The target is the NUDIX-family ADP-ribose pyrophosphatase YjhB from Pseudoteredinibacter.

Target sequence: MNFCSDCGHKLILAIPAGDLRERHICNQCSRIHYENPKLVVGVIAHWQDQVLLCRRGIEPQKGLWCLPAGFMENGESSDEGAMREAEEETRAQLEIESLYAVYNLPHINQTYMYYLAKLITPKVEAGLETLEAQLFKQHEIPWSQLAYPSIAAALQQFFIDQKRGQFPLIHETINSQANLLGNAS

Starting binder: DEDRISEKDREWMAEMLREFARLAGDAEAGGRILERFLRLAEDADDDDFLELWHFTYQALRRLQR

This is the structural model for those sequences.
């Protein structure tokens, strides 16, 4: 953020009166410009003993597998956004069951919300930004090609919970570089 | 075989745990947790491997704070 969206002047970093943090402030119009974390919303969508994954067609982590997910948009609830992203990326028709996982990633100013969802039919296909969309049994998951280790952890917890018939909410914070731990080789 | 966890997948999942142990706030405890996983996982079938991995991941996560 370099310029004021109201008047076009360059922003400065300063601590406004009554605040404890530096903000981007316009010296010309005195507007304080806040930058807030982004919400990523998605699904663990299942069909029988399988889960839906999609292979990323765009950066970051292009060519790796992830859960269907994307940034929440203004004007939608988080479950609406999760369903929209899943439909856009995989053409899936889903029934949202519950909020299943919340991952806080403060090091990149993001929070991920994953909804447990049931596919109405196993018919899926790749959307415009998706190279592949596919249902996987637990052992078929390309574990070494997942975009992030937290996806692997979430998927394993899902299969454990499915066997137990109970899906307690997962709430975790990831404070480190829990990105891909090596090359995709 | 698509219905089995490949050796490459097992190696990659183990490497993920090594990195988490390296990042743990208590490196000695992280190393012990990792070593136990590697020993028990050596002869584990696919179901036991996945369960051991998840349990080990959770233990290492608790050390990261």
């Amino acid at each position: 953020m370099n310029f004021c969206s109201d008047c076009g002047h360059k922003l400065i970093l300063a601590i406004p009166a009554g605040d404890l943090r530096e903000r981007h402030i316009c010296n010309q119009c005195s507007r304080i410009h806040y930058e807030n974390p982004k919400l990523v919303v998605g699904v663990i969508a299942h069909w029988q003993d399988q889960v839906l994954l999609c292979r990323r067609g765009i950066e970051p982590q292009k060519g790796l597998w992830c859960l269907p997910a994307g940034f929440m948009e203004n004007g939608e609830s988080s479950d609406e956004g999760a369903m929209r992203e899943a439909e856009e990326e995989t053409r899936a028709q889903l029934e949202i069951e519950s909020l299943y996982a919340v991952y806080n990633l403060p090091h990149i100013n993001q929070t991920y919300m994953y909804y447990l969802a049931k596919l109405i039919t196993p018919k899926v296909e790749a959307g415009l930004e998706t190279l592949e969309a596919q249902l996987f049994k637990q052992h078929e998951i390309p574990w070494s090609q997942l975009a992030y280790p937290s996806i692997a952890a979430a998927l394993q917890q899902f299969f454990i919970d499915q066997k137990r018939g109970q899906f307690p909410l997962i709430h975790e914070t990831i404070n480190s570089q829990a990105n891909l731990l090596g090359n995709a080789s | 075989d698509e219905d089995r966890i490949s050796e490459k997948d097992r190696e990659w999942m183990a490497e993920m745990l090594r990195e988490f142990a390296r990042l743990a706030g208590d490196a000695e405890a992280g190393g012990r947790i990792l070593e136990r996983f590697l020993r028990l996982a050596e002869d584990a079938d696919d179901d036991d491997f996945l369960e051991l991995w998840h349990f080990t991941y959770q233990a290492l996560r608790r050390l990261q704070r």

All structures and outcomes here are computed predictions rather than measurements.

## Round 1: Position 9

What happens to affinity when the binder's Asp9 changes to Glu?

Prediction: Affinity falls, so the starting design remains the parent. Asp9, in helix 1, rests against target Trp143 and hydrogen-bonds to target Ser144 and its backbone. Glu keeps the charge but reaches further, which may spoil that geometry. The variant's placement is too uncertain to confirm this.

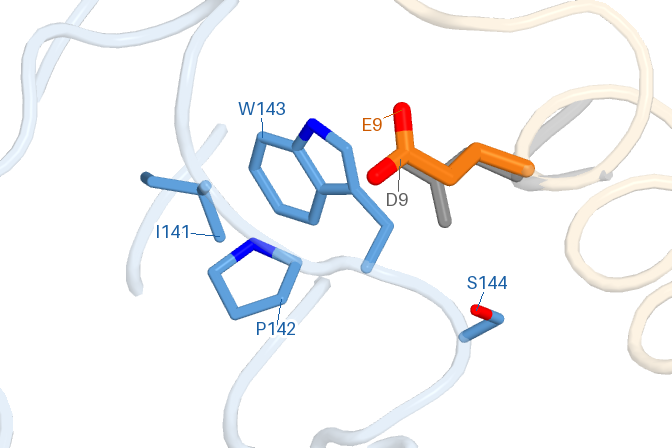
Asp9 to Glu, overlaid on the parent's pose near target Trp143 and Ser144, with the old side chain gray, the new one orange and target residues blue. Here and below, any dashes link polar atoms that lie close in one sampled model; the text goes by what most predictions agree on, which may be fewer bonds.

## Round 2: Positions 23 and 54

Is Leu23 to Glu with His54 to Leu a gain or a loss?

Prediction: Seemingly a gain, and this becomes the parent. In helix 1, Leu23 only grazes the target, whereas Glu hydrogen-bonds to its Ser176. In helix 3, Leu54 gives up the histidine's hydrogen bond to target Gln157 but lies against Ala153, Gln156 and Gln157. Binder Ile5 also meets target Trp143. Either the polar bond or the nonpolar packing could be responsible.

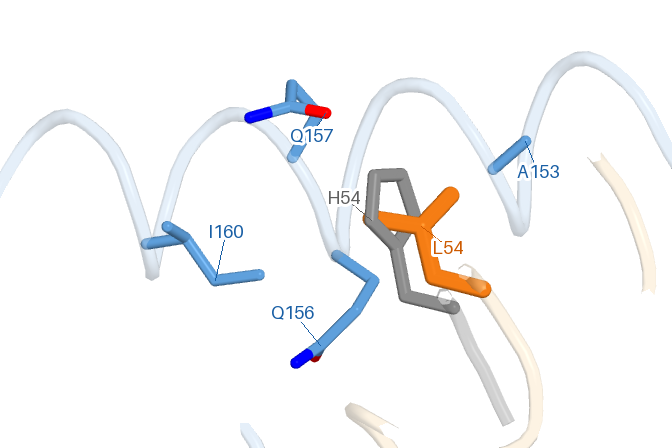
His54 to Leu beside target Ala153, Gln156, Gln157 and Ile160.

## Round 3: Position 20

Would the Phe20 to Met variant outcompete the parent?

Prediction: Yes, plausibly by a wide margin, and Met20 is kept. The contacts do not explain this. Phe20, in helix 1, touches target Ala178, while Met makes no lasting contact, and binder Arg61 loses its salt bridge to target Glu172. Perhaps a flexible side chain lets the helix settle better than a rigid ring does.

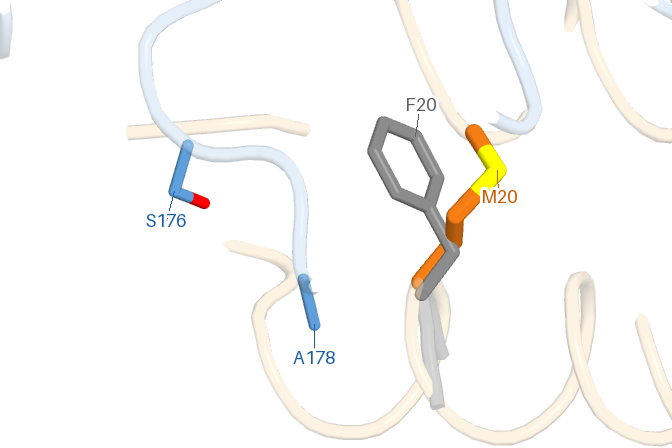
Phe20 to Met near target Ser176 and Ala178.

## Round 4: Position 58

Consider Gln58 to Arg. Does it raise, lower or preserve binding?

Prediction: It lowers binding, so Gln58 stays. Both side chains hydrogen-bond from helix 3 to target Gln157. Arg adds length and charge without finding a new partner, but the cause of the drop is unclear.

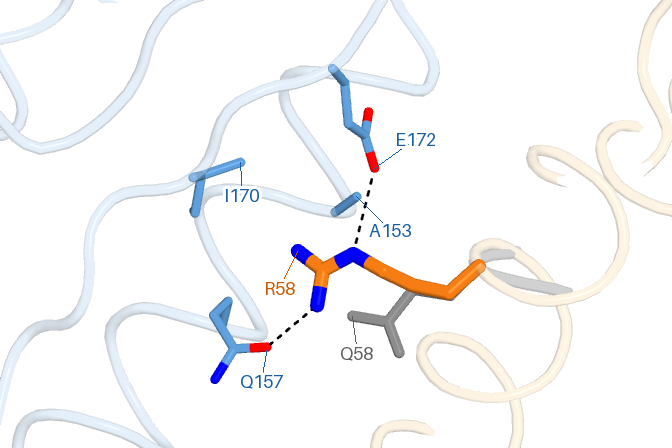
Gln58 to Arg near target Gln157 and Glu172.

## Round 5: Positions 50 and 57

How does Leu50 to Met with Tyr57 to Phe compare with the parent?

Prediction: It probably underperforms by a long way, and both changes are dropped. In the parent's helix 3, Leu50 nestles against target Gln138, Trp143 and Gln156, and Tyr57 covers target Pro149 and Ala153. The variant cannot be placed reliably. Losing leucine's branched shape, tyrosine's hydroxyl or both may be to blame.

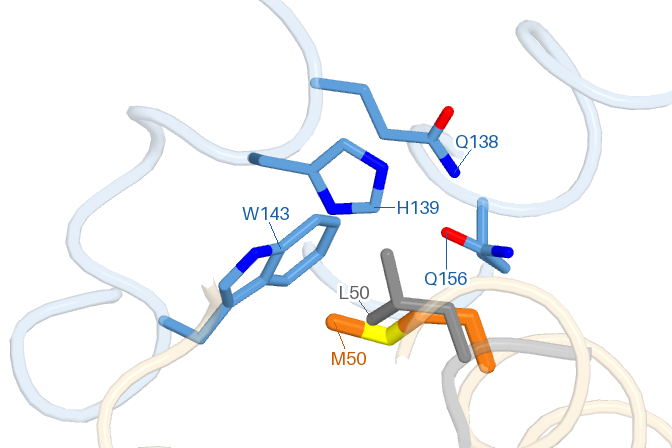
Leu50 to Met among target Gln138, His139, Trp143 and Gln156.

## Round 6: Positions 16 and 47

What happens to affinity with Met16 to Gln and Asp47 to Tyr?

Prediction: Affinity holds steady, and the parent stands. In helix 1, Gln16 touches target Pro149 just as Met does. In helix 3, Tyr47 forfeits the aspartate's hydrogen bond to target His139 and merely brushes Lys163. Binder Trp12 gains target Trp143 and Pro149, while binder Asp3 and Ile5 leave His139, so gains and losses may cancel.

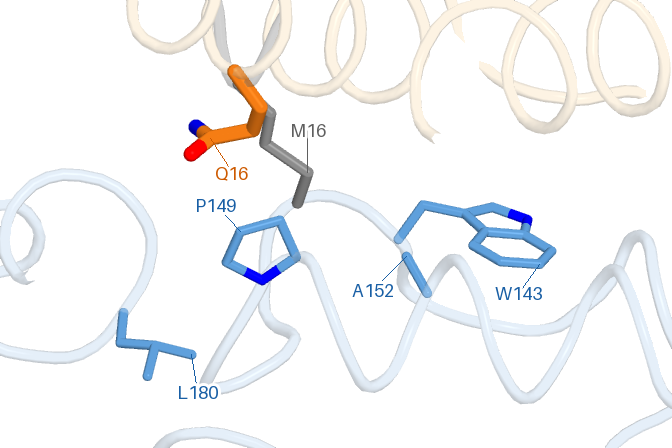
Met16 to Gln near target Trp143, Pro149 and Ala152.

## Round 7: Positions 9, 58 and 61

Is combining Asp9 to Ile, Gln58 to Met and Arg61 to Ser a gain or a loss?

Prediction: Seemingly a large loss, and none is kept. The model finds no dependable arrangement for the complex. Ile and Met cannot reproduce the side-chain hydrogen bonds to target Ser144 and Gln157, and Ser is probably too short to reach target Ile174 from helix 3. Their separate effects are unknown.

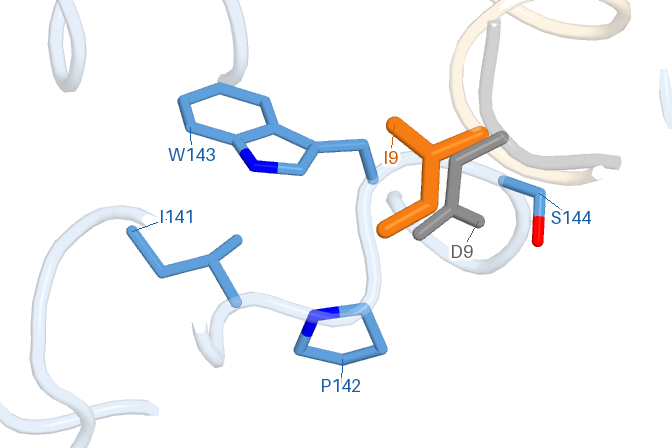
Asp9 to Ile, overlaid on the parent's pose near target Trp143 and Ser144.

## Round 8: Position 51

Would the Glu51 to Asp variant outcompete the parent?

Prediction: Yes, plausibly it would, and it becomes the parent. Glu51, in helix 3, hardly reaches any partner, only skimming target Gln156, but Asp hydrogen-bonds to that residue. With the charge unchanged, the shorter side chain probably holds its carboxylate better for the glutamine's amide.

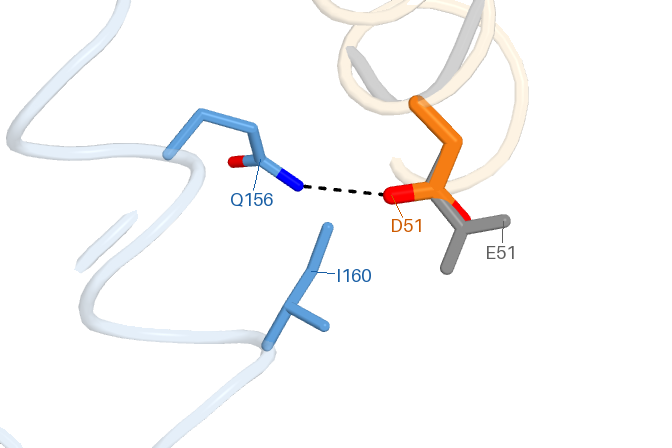
Glu51 to Asp beside target Gln156 and Ile160.

## Round 9: Position 19

Consider Glu19 to Gly. Does it raise, lower or preserve binding?

Prediction: It preserves binding, and the parent keeps Glu19. Neither residue engages the target consistently from this spot in helix 1, which may explain the tolerance. Binder Trp12 loses its hydrogen bond to the backbone of target Ser144 at no apparent cost.

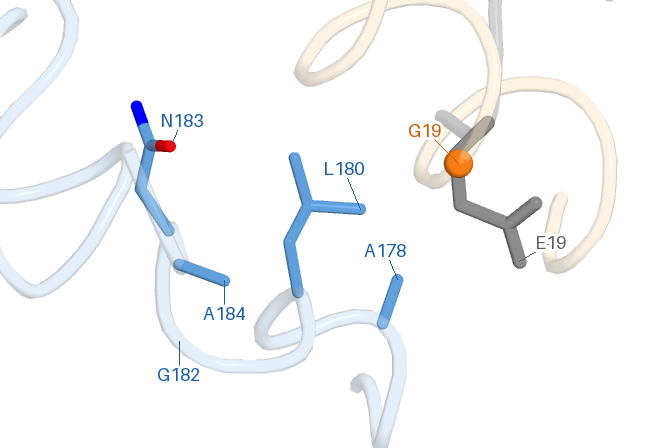
Glu19 to Gly near target Ala178, Leu180 and Gly182.

## Round 10: Position 61

How does Arg61 to Leu compare with the parent?

Prediction: It probably matches the parent, which is retained. Here Arg61 forms a salt bridge with target Glu172 and leans on Ile174. Leu touches both without any charge, suggesting that nonpolar contact can stand in for the salt bridge.

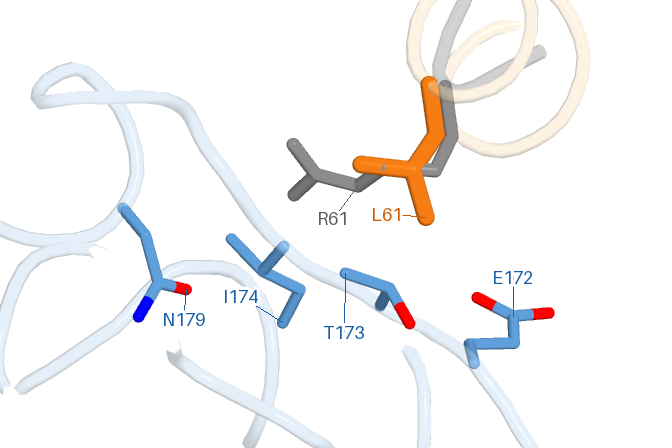
Arg61 to Leu beside target Glu172 and Ile174.

## Round 11: Position 4

What happens to affinity when Arg4 changes to Trp?

Prediction: Affinity holds steady, and Arg4 stays. From the binder's N-terminal loop, either residue makes only glancing contact with target His139, so the large ring seems to add little.

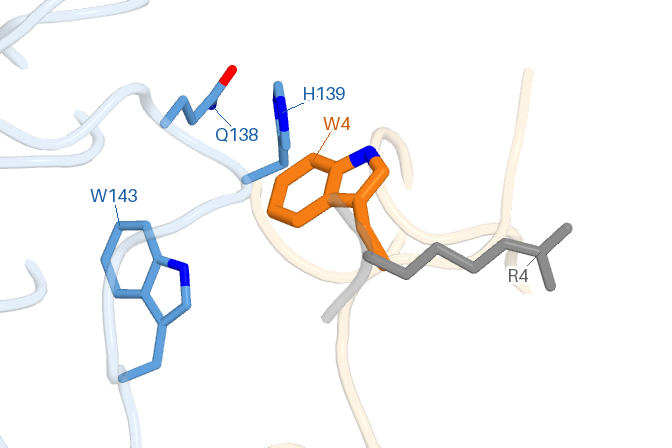
Arg4 to Trp near target Gln138, His139 and Trp143.

## Round 12: Position 61

Is Arg61 to Lys a gain or a loss?

Prediction: Seemingly a loss, so Arg61 remains. Lys keeps the salt bridge to target Glu172 but loses contact with Ile174. Since Leu keeps that contact and matches the parent, covering Ile174 appears to matter more than pairing charges.

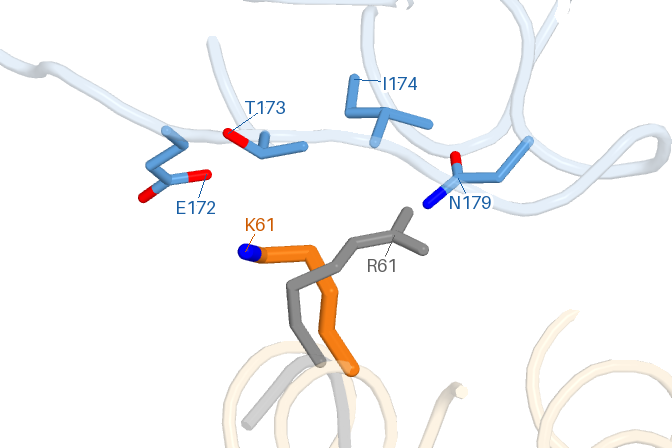
Arg61 to Lys beside target Glu172 and Ile174.

## Round 13: Positions 4, 58 and 61

Would a variant with Arg4 to Trp, Gln58 to Arg and Arg61 to Leu outcompete the parent?

Prediction: No, plausibly it would lose, and it is set aside. Trp4 now lies against target Gln138, His139 and Trp143. Arg58 keeps the bond to target Gln157 and takes over the Glu172 salt bridge, while Leu61 covers Ile174. However, binder Ile5 leaves target His139, Asp9 shifts its packing from target Trp143 to Ser144, and Trp12 loses its backbone bond to Ser144. These losses may outweigh the new contacts.

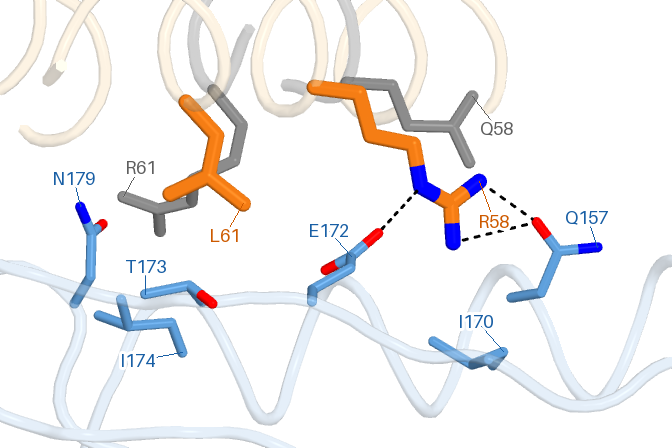
Arg61 to Leu and Gln58 to Arg near target Gln157, Glu172 and Ile174.

## Round 14: Positions 4, 13 and 16

Consider Arg4 to Trp, Met13 to Phe and Met16 to Ser together. Do they raise, lower or preserve binding?

Prediction: They raise it, and all are carried forward. Trp4 rests on target Gln138 and His139. In helix 1, Phe13 replaces Met against target Trp143, and the small Ser16 still touches target Pro149. Binder Trp12 loses its bond to the target's Ser144 backbone but spreads onto Trp143, Leu146 and Tyr148, perhaps using room freed at position 16. Binder Ile5 loses its contacts with target His139 and Trp143. Trp4 alone makes no difference, so the gain probably needs at least one of the other changes.

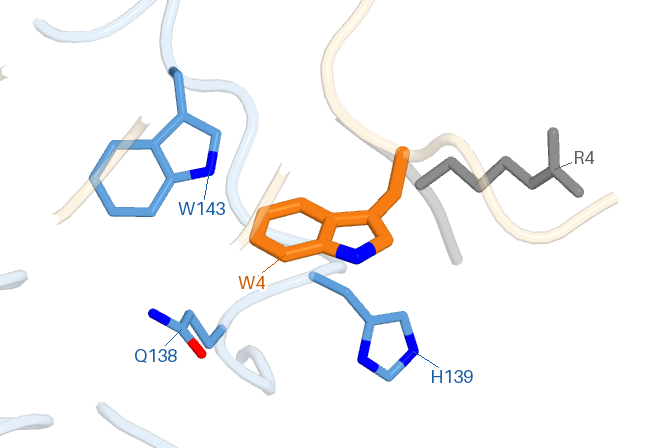
Arg4 to Trp beside target Gln138, His139 and Trp143.

## Round 15: Position 47

How does Asp47 to Glu compare with the parent?

Prediction: It probably matches the parent, so Asp47 stays. Asp only brushes target Gln138, whereas the longer Glu forms a salt bridge with target Lys163, and binder Ile5 regains target Trp143. Competition from water may leave such a salt bridge worth little.

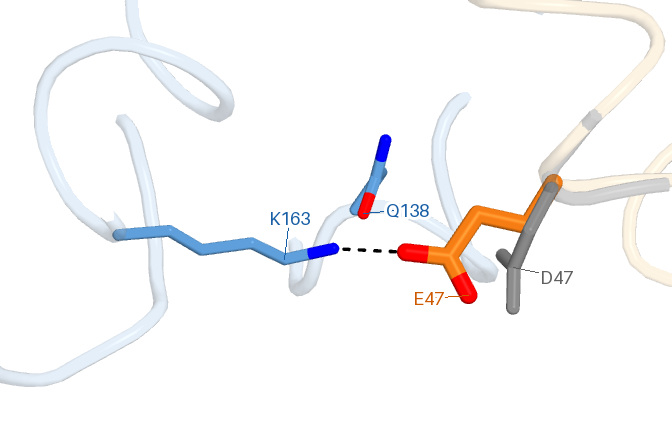
Asp47 to Glu near target Gln138 and Lys163.

## Round 16: Positions 58 and 61

What happens to affinity with Gln58 to Arg and Arg61 to Leu?

Prediction: Affinity holds steady, and the parent is unchanged. Arg58 keeps the hydrogen bond to target Gln157 and adds a salt bridge to Glu172, while Leu61 preserves the contact with target Ile174. Binder Phe13 and Glu23 gain packing on target Ala152 and Ser176 respectively, but binder Gln64 loses its bond to the backbone of target Thr173. Again, an added salt bridge brings no net benefit.

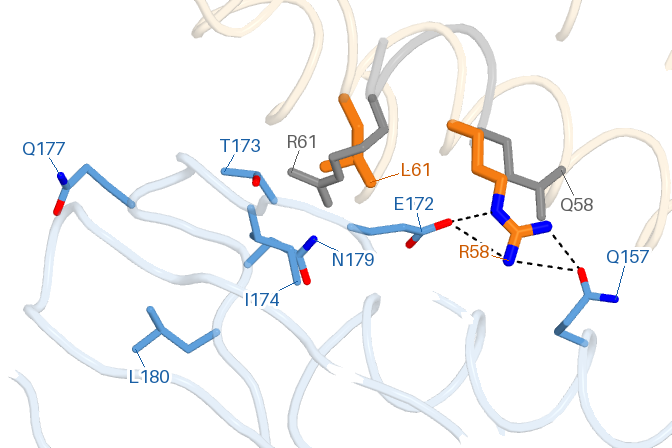
Arg61 to Leu and Gln58 to Arg beside target Gln157, Glu172 and Ile174.

## What the predictions favor

The best design comes from round 14. It is predicted to bind far better than the starting design, with a confidently modelled interface.

Final binder: DEDWISEKDREWFAESLREMAREAGDAEAGGRILERFLRLAEDADDDDFLDLWLFTYQALRRLQR

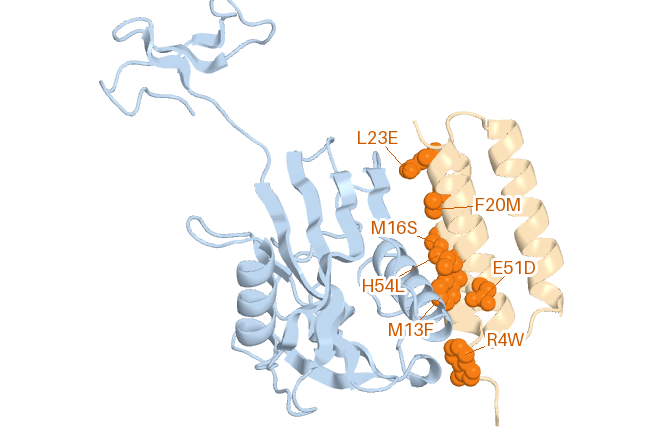
The final complex, with the target pale blue, the binder pale orange and side chains that differ from the start as orange spheres.

The predictions favor nonpolar and aromatic cover for the target surface around Trp143, Pro149, Ala152 and Ala153. The binder supplies it with Trp12 and Phe13 in helix 1, and Leu50, Trp53, Leu54 and Tyr57 in helix 3. Trp4, Ser16, Glu23 and Leu54 are favored only as parts of combinations, while Met20 improves on Phe without a lasting target contact.

The favored polar contacts depend on reach. Short Asp side chains at binder positions 9 and 51 suit target Ser144 and Gln156, and binder Gln58 suits target Gln157. Position 61 appears to need a side chain that covers target Ile174, as Arg and Leu do. Positions 19 and 47 look tolerant.

The predictions argue against Glu at binder position 9, Lys at 61, Arg at 58 on its own, and Met50 together with Phe57. They give no support for adding salt bridges to target Glu172 or Lys163 for their own sake.